Designing a minibinder against L-PSP endoribonuclease

The target is a bacterial L-PSP (mRNA) endoribonuclease.

Target sequence: MNKTIISTDQAPAAIGPYSQAVKAGNFLFISGQIPIDPATGNVVAGDIQDQTRQCIKNLQAICEAAGASLRDVVKTSVFIKDMNQFARVNEIYAQYFSDEPPARACVEVSCLPKNVLVEIEAVVYIK

Starting binder: SRYVRFFESLTEDELRALFRRAGVSEELRRALLEDFRAGRGSRRGMIQLGRRNPDASDEEMAERVANLFENYQ

Computed backbone of the complex, before any changes:
Amino acid sequence: MNKTIISTDQAPAAIGPYSQAVKAGNFLFISGQIPIDPATGNVVAGDIQDQTRQCIKNLQAICEAAGASLRDVVKTSVFIKDMNQFARVNEIYAQYFSDEPPARACVEVSCLPKNVLVEIEAVVYIK
Amino acid sequence: SRYVRFFESLTEDELRALFRRAGVSEELRRALLEDFRAGRGSRRGMIQLGRRNPDASDEEMAERVANLFENYQ
């Protein structure tokens, strides 16, 4: 099996029985990113838009550690605490995923780790 | 950084001292110790904190380590 663990100090450390990302063949599977600032280990201050930006920055750092970029993301899953806020998430999301955006699901959930407002996971295709 | 070297050689006794300083619960301590013994992310996460924060004071680093422990999933 061709399985490689990807890790970077530019994204929140994976503490527990999981990896920041796993590369298998040409695909990189990135664990769901909550809006933790990797330098402090704290959830960022601010609202859902500030949290969305940090989630995507964390995804971007992991893409870069694997030699890829956000343009190589082919699928995202967005987990949101309050679906009424989706338009505000989209405002930030569209700044990062504009050209040929990835496939996407968005779902409302009962609870997220650290009581955050948003979590985003991604699948990346690496040639 | 002095923190990277410290975390790379961290013993279980030193880890337990970090747990006491961070005030982690007994249940969380057990989970973190298992994670550490298994060679999963606990040591790597601390090394990454050291690498990213080479100029942090000991108090600042201890706070970041406590936050890392509380981010266990």

All structures and binding effects described here are computed predictions, not measurements.

1. The starting binder is the first template, the design to beat. What does Gln48→Leu + Tyr72→Phe do, given that Gln48 in helix 4 hydrogen-bonds to target Ser7 and Thr8, and loop residue Tyr72 rests on target Ile15, Gly16 and Pro17? Prediction: The pair is expected to hurt. No reliable binding pose emerges. Both substitutions remove polar groups, but neither can be blamed individually.

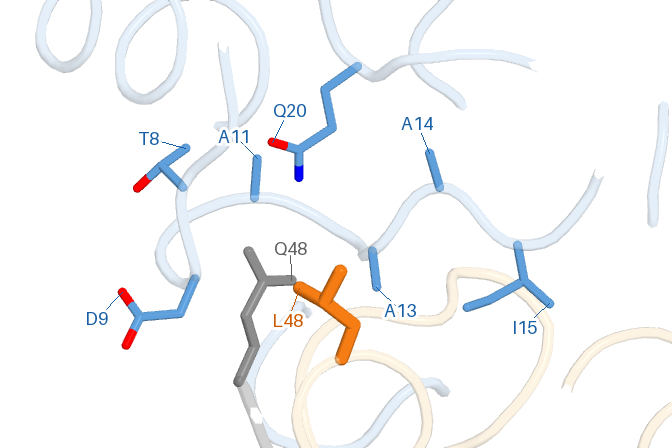
Gln48→Leu overlaid on the template's pose near target Thr8, Asp9 and Ala11, with the old side chain gray, the new one orange and target residues blue. Dashes in these pictures mark polar contacts in a single prediction; a bond that most other predictions lack is treated as absent in the text.

2. In helix 4, Ser42 grazes target Ile15, while Arg52 lies against target Asp9 and hydrogen-bonds to Gln10. How does Ser42→Ile + Arg52→Phe fare? Prediction: This variant is predicted to be damaging. Its placement is uncertain, perhaps because phenylalanine suits those polar neighbors poorly, though isoleucine could also contribute.

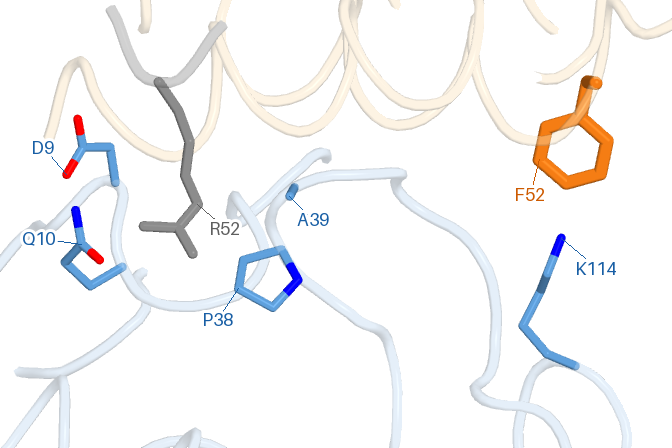
Arg52→Phe overlaid on the template's pose near target Asp9 and Gln10.

3. What about Arg44→Trp, at a helix 4 position that only brushes target Ser7? Prediction: It is expected to hurt. The binder finds no clear pose, possibly because a rigid ring fits less easily than flexible arginine.

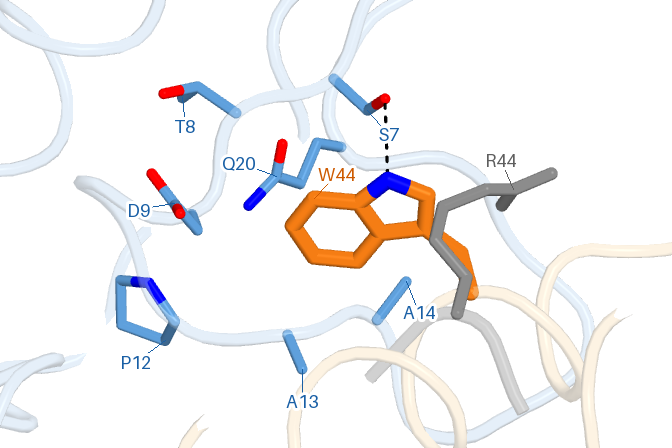
Arg44→Trp near target Ser7, Thr8 and Asp9.

4. Leu49 in helix 4 lightly touches target Pro38 and Ala39. What follows from Leu49→Tyr? Prediction: Tyrosine is predicted to be damaging. The docking becomes unreliable, which may mean that an aromatic ring is too bulky here.

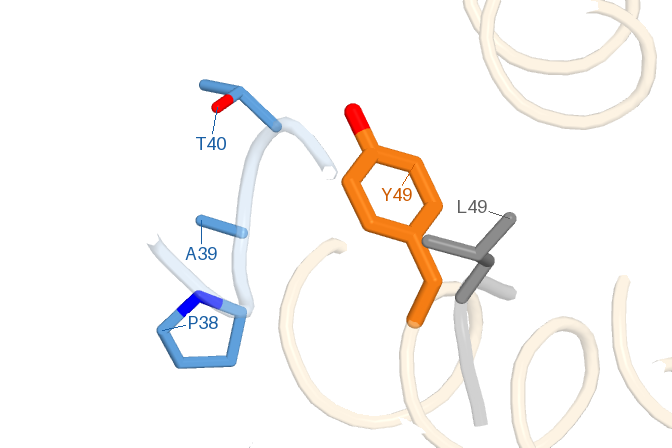
Leu49→Tyr overlaid on the template's pose near target Pro38, Ala39 and Thr40.

5. Does Gly23→Glu matter, in a binder loop with no lasting target contact? Prediction: The substitution is expected to hurt, leaving no dependable pose. Contacts do not explain this; the loop may need glycine's flexibility.

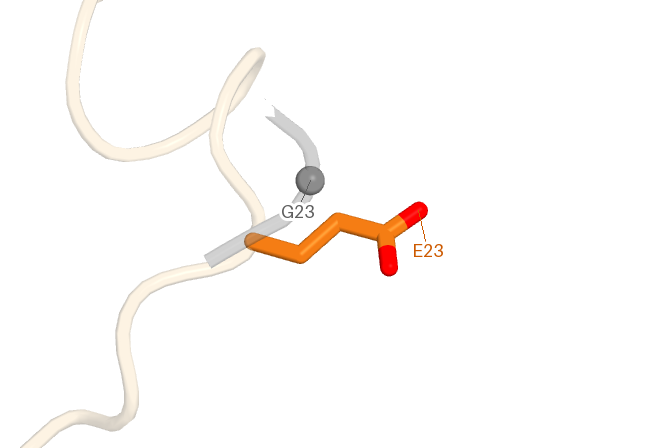
Gly23→Glu, with no target residue close enough to draw.

6. In helix 5, Arg64 hydrogen-bonds to the backbone of target Ala39 and touches Thr40, while Asn67 hydrogen-bonds to target Thr40 and Asn42. What comes of Arg64→His + Asn67→Gly? Prediction: Together they are predicted to be damaging. The complex is poorly defined. Glycine removes a hydrogen-bonding side chain and may loosen the helix, but its effect cannot be separated from histidine's.

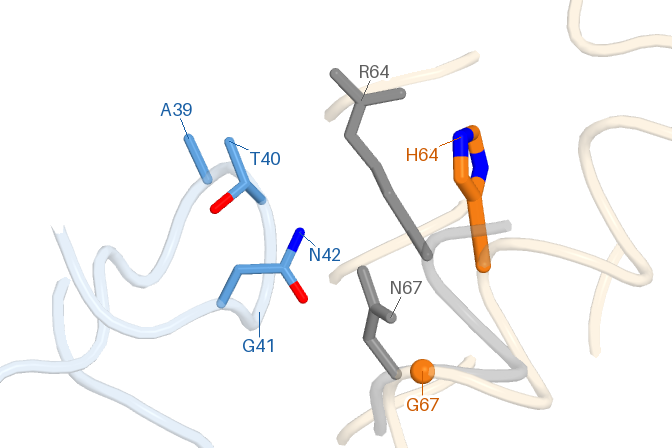
Arg64→His + Asn67→Gly near target Ala39, Thr40, Gly41 and Asn42.

7. And Arg64→Leu alone, at that same site beside target Ala39 and Thr40? Prediction: Leucine is predicted to be highly advantageous, and this variant becomes the template. Leu64 still touches Thr40 but gives up the Ala39 bond. Binder Gln48 trades its bond to target Ser7 for bonds to the backbones of Asp9, Ala11 and Pro38. Binder Arg52 and Asn67 lose their bonds to target Gln10 and Thr40, respectively. Leucine may suit threonine's methyl group and let the binder settle into a better position.

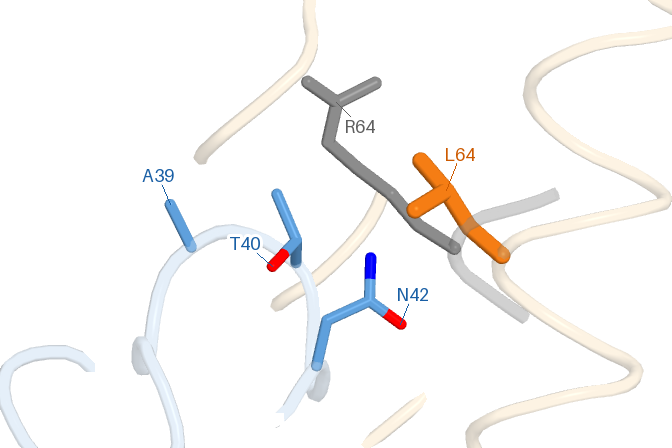
Arg64→Leu near target Ala39, Thr40 and Asn42.

8. Loop residue Arg40 leans on target Pro17, and Leu64 on target Thr40. How does Arg40→Leu + Leu64→Val compare? Prediction: The pair is expected to hurt badly. No convincing pose remains. Arginine's reach may matter, or shorter, branched valine may serve helix 5 poorly.

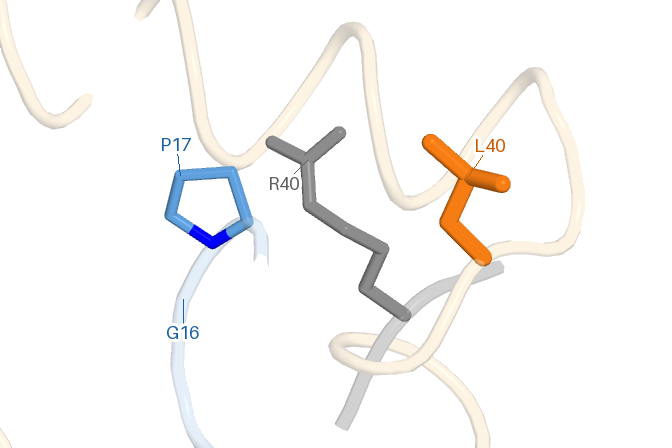
Arg40→Leu near target Gly16 and Pro17.

9. With Leu49 now resting against target Thr40, what does Leu49→Phe bring? Prediction: It is predicted to be severely damaging. The ring spreads across target Ala39, Thr40 and Gly41, but binder Asn67 loses its bond to the Gly41 backbone, and binder Asp35 stops packing against target Gly16. As with tyrosine, bulk seems to disturb the fit.

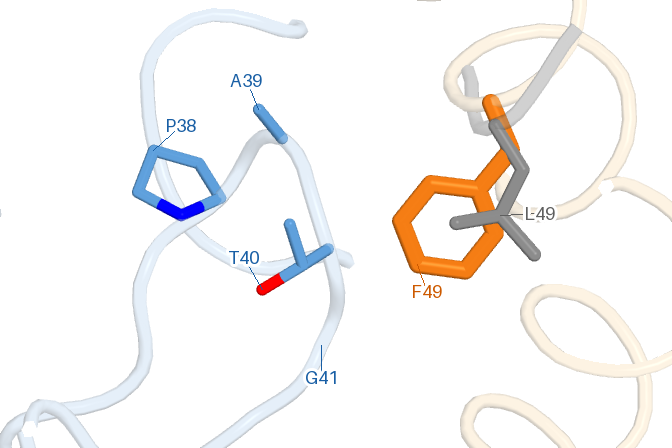
Leu49→Phe near target Pro38, Ala39, Thr40 and Gly41.

10. Glu70 in helix 5 hydrogen-bonds through its backbone to target Lys114. What is the effect of Glu70→Ala? Prediction: Alanine is expected to hurt. That bond survives, but the one from binder Asn67 to target Gly41 disappears. A polar side chain may be preferable beside the lysine.

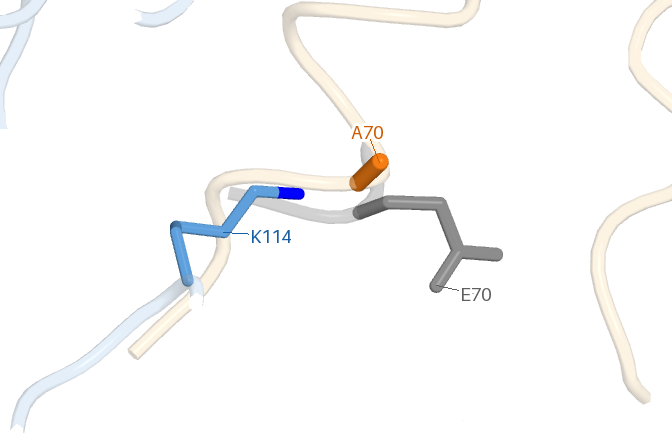
Glu70→Ala near target Lys114.

11. Leu68 in helix 5 sits against target Ile15, so what happens with Leu68→Phe? Prediction: The variant is predicted to be damaging. Phe68 adds contact with target Ala13, and binder Leu32 reaches Ile15, yet binder Asp35 loses its packing on target Gly16. The ring may gain contact at the expense of fit.

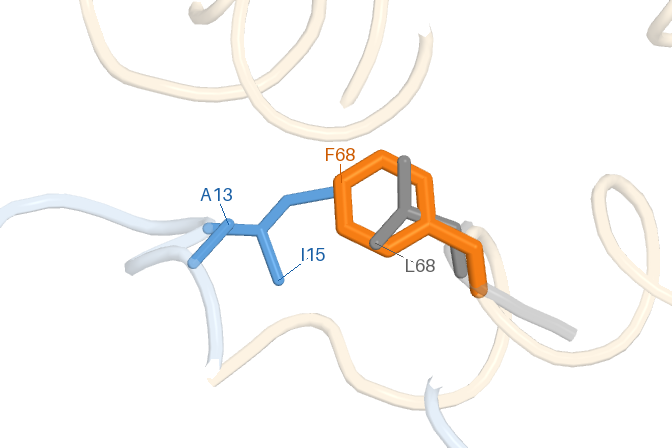
Leu68→Phe near target Ala13 and Ile15.

12. Ser42 just reaches target Ile15, and Leu64 meets target Thr40. What does Ser42→Leu + Leu64→Phe do? Prediction: The pair is predicted to be tolerated, with little net change, so the template stays. Leu42 packs against Ile15, and Phe64 keeps the Thr40 contact. Among other shifts, binder Asn67 moves its hydrogen bond from target Gly41 to Thr40. Opposing effects could be cancelling.

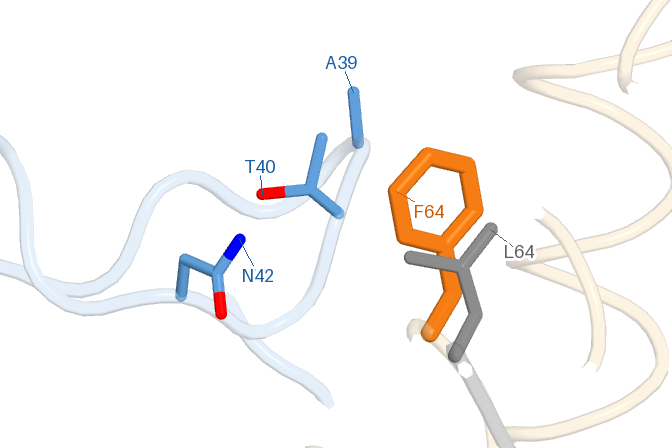
Leu64→Phe near target Ala39, Thr40 and Asn42.

13. Asp35 in helix 3 touches target Gly16 and hydrogen-bonds to its backbone. How does Asp35→Arg turn out? Prediction: It is expected to hurt greatly. The binder cannot be placed with confidence. Aspartate probably accepts a bond from the backbone NH, which arginine's side chain cannot do.

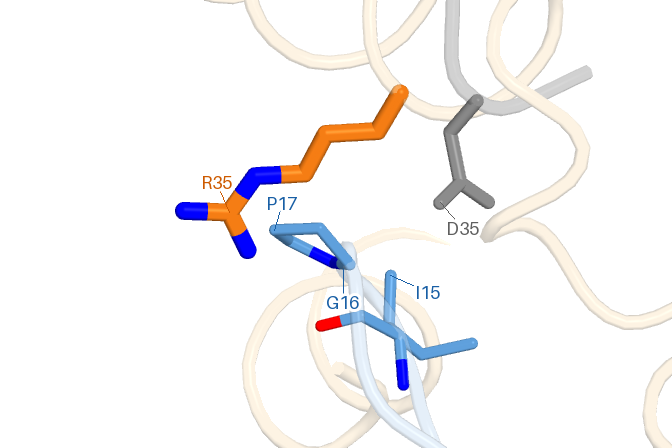
Asp35→Arg overlaid on the template's pose near target Ile15, Gly16 and Pro17.

14. What of Tyr3→His + Ser42→Leu, where Tyr3 in helix 1 has no persistent target contact and Ser42 skims target Ile15? Prediction: This pair is expected to help, and both substitutions enter the template. His3 stays out of steady contact, while Leu42 nestles against Ile15 and binder Asp35 loses its packing on target Gly16. The new hydrophobic contact is a plausible cause, although a contribution from His3 cannot be excluded.

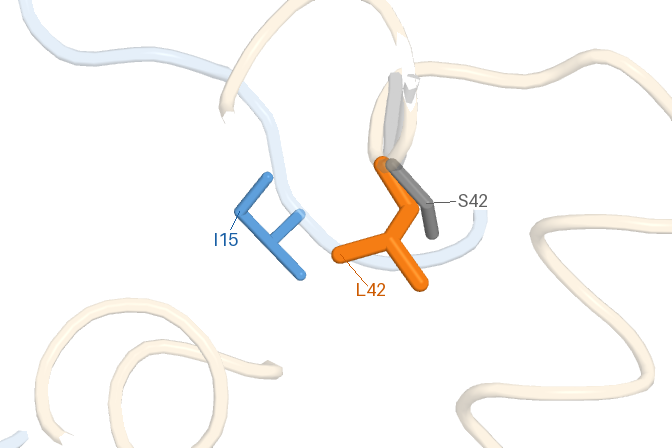
Ser42→Leu near target Ile15.

15. Glu70 still meets target Lys114 through its backbone. What changes with Glu70→Ser? Prediction: Serine is predicted to be advantageous and joins the template. It also hydrogen-bonds to Lys114. Its small hydroxyl may offer the lysine a polar partner that alanine lacks, with less flexibility to restrain than glutamate.

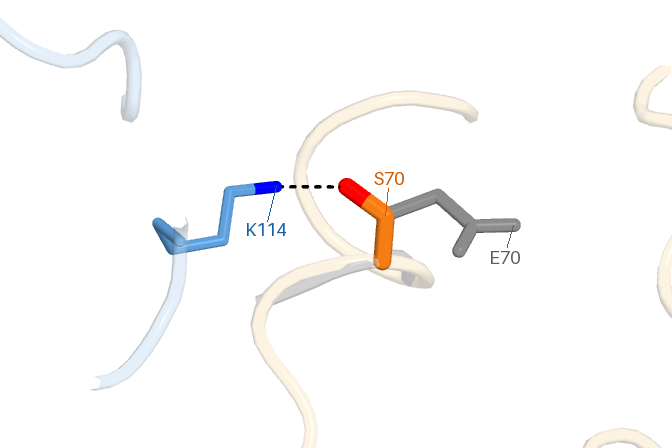
Glu70→Ser near target Lys114.

16. Binder Gly41 in helix 4 makes glancing contact with target Ala14 and Ile15. What results from Gly41→Leu? Prediction: The substitution is predicted to be very damaging. No trustworthy pose is found, probably because the helix passes too close to the target loop to fit leucine.

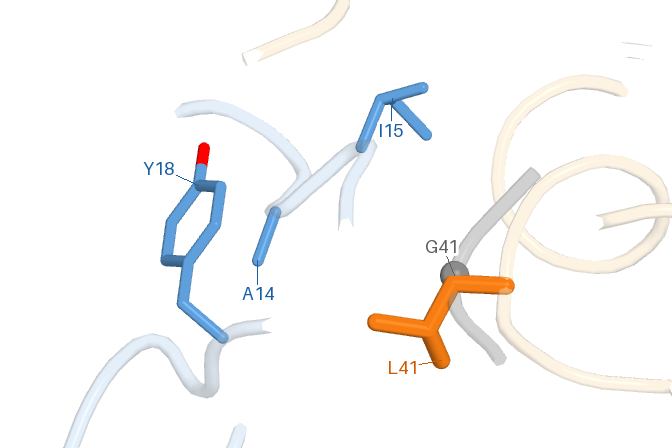
Binder Gly41→Leu near target Ala14, Ile15 and Tyr18.

17. How does Leu64→Phe do by itself, at the contact with target Thr40? Prediction: It is expected to hurt, so Leu64 stays. Phe64 still touches Thr40, and binder Asn67 and Asn71 gain packing on target Gly41 and Ile36, respectively. However, Asn67 again shifts its bond from Gly41 to Thr40, perhaps a poorer arrangement. This suggests that Phe64 masks a benefit of Leu42 in variant 12.

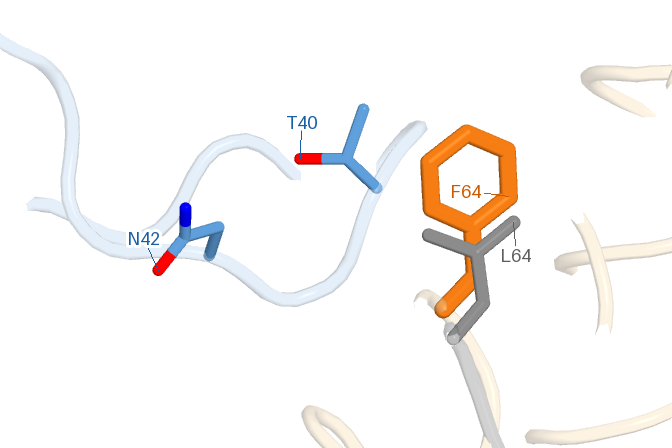
Leu64→Phe near target Thr40 and Asn42.

The best design carries Tyr3→His + Ser42→Leu + Arg64→Leu + Glu70→Ser. It is predicted to bind far better than the start, with a confidently modelled interface.

Final binder: SRHVRFFESLTEDELRALFRRAGVSEELRRALLEDFRAGRGLRRGMIQLGRRNPDASDEEMAELVANLFSNYQ

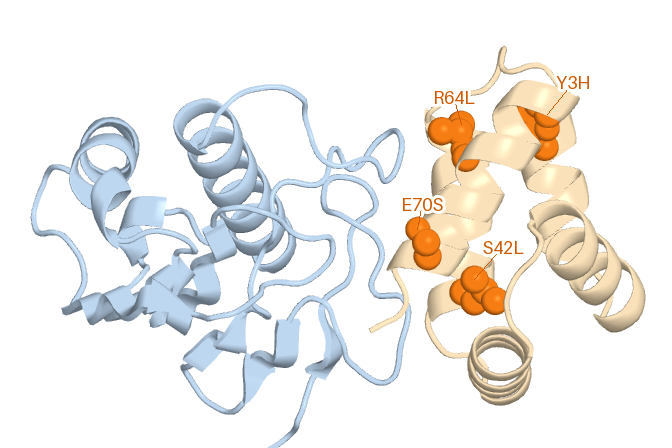
The final complex, with the target pale blue, the binder pale orange and side chains that differ from the start as orange spheres.

The predictions favor a binder that meets the target's loops with medium-sized hydrophobic side chains and hydrogen bonds to exposed backbone. Around target Ile15, Gly16 and Pro17, that means packing from binder Leu42, Leu68, Tyr72 and Arg40, an acceptor at Asp35, and the clearance left by Gly41. Against target Thr40, leucine is preferred at binder positions 49 and 64.

Polar side chains complete the modelled interface. Binder Gln48 bridges the backbones of target Asp9, Ala11 and Pro38, and binder Arg51 forms a salt bridge with Asp9. Binder Asn67 and Asn71 hold the backbone of target Gly41, while binder Ser70 and Asn71 engage target Lys114.

The predictions disfavor aromatic rings at binder positions 44, 49, 64 and 68, charge reversal at 35, alanine at 70, and larger replacements for the glycines at 23 and 41. They also argue against gaining contact at the cost of the bond between binder Asn67 and target Gly41.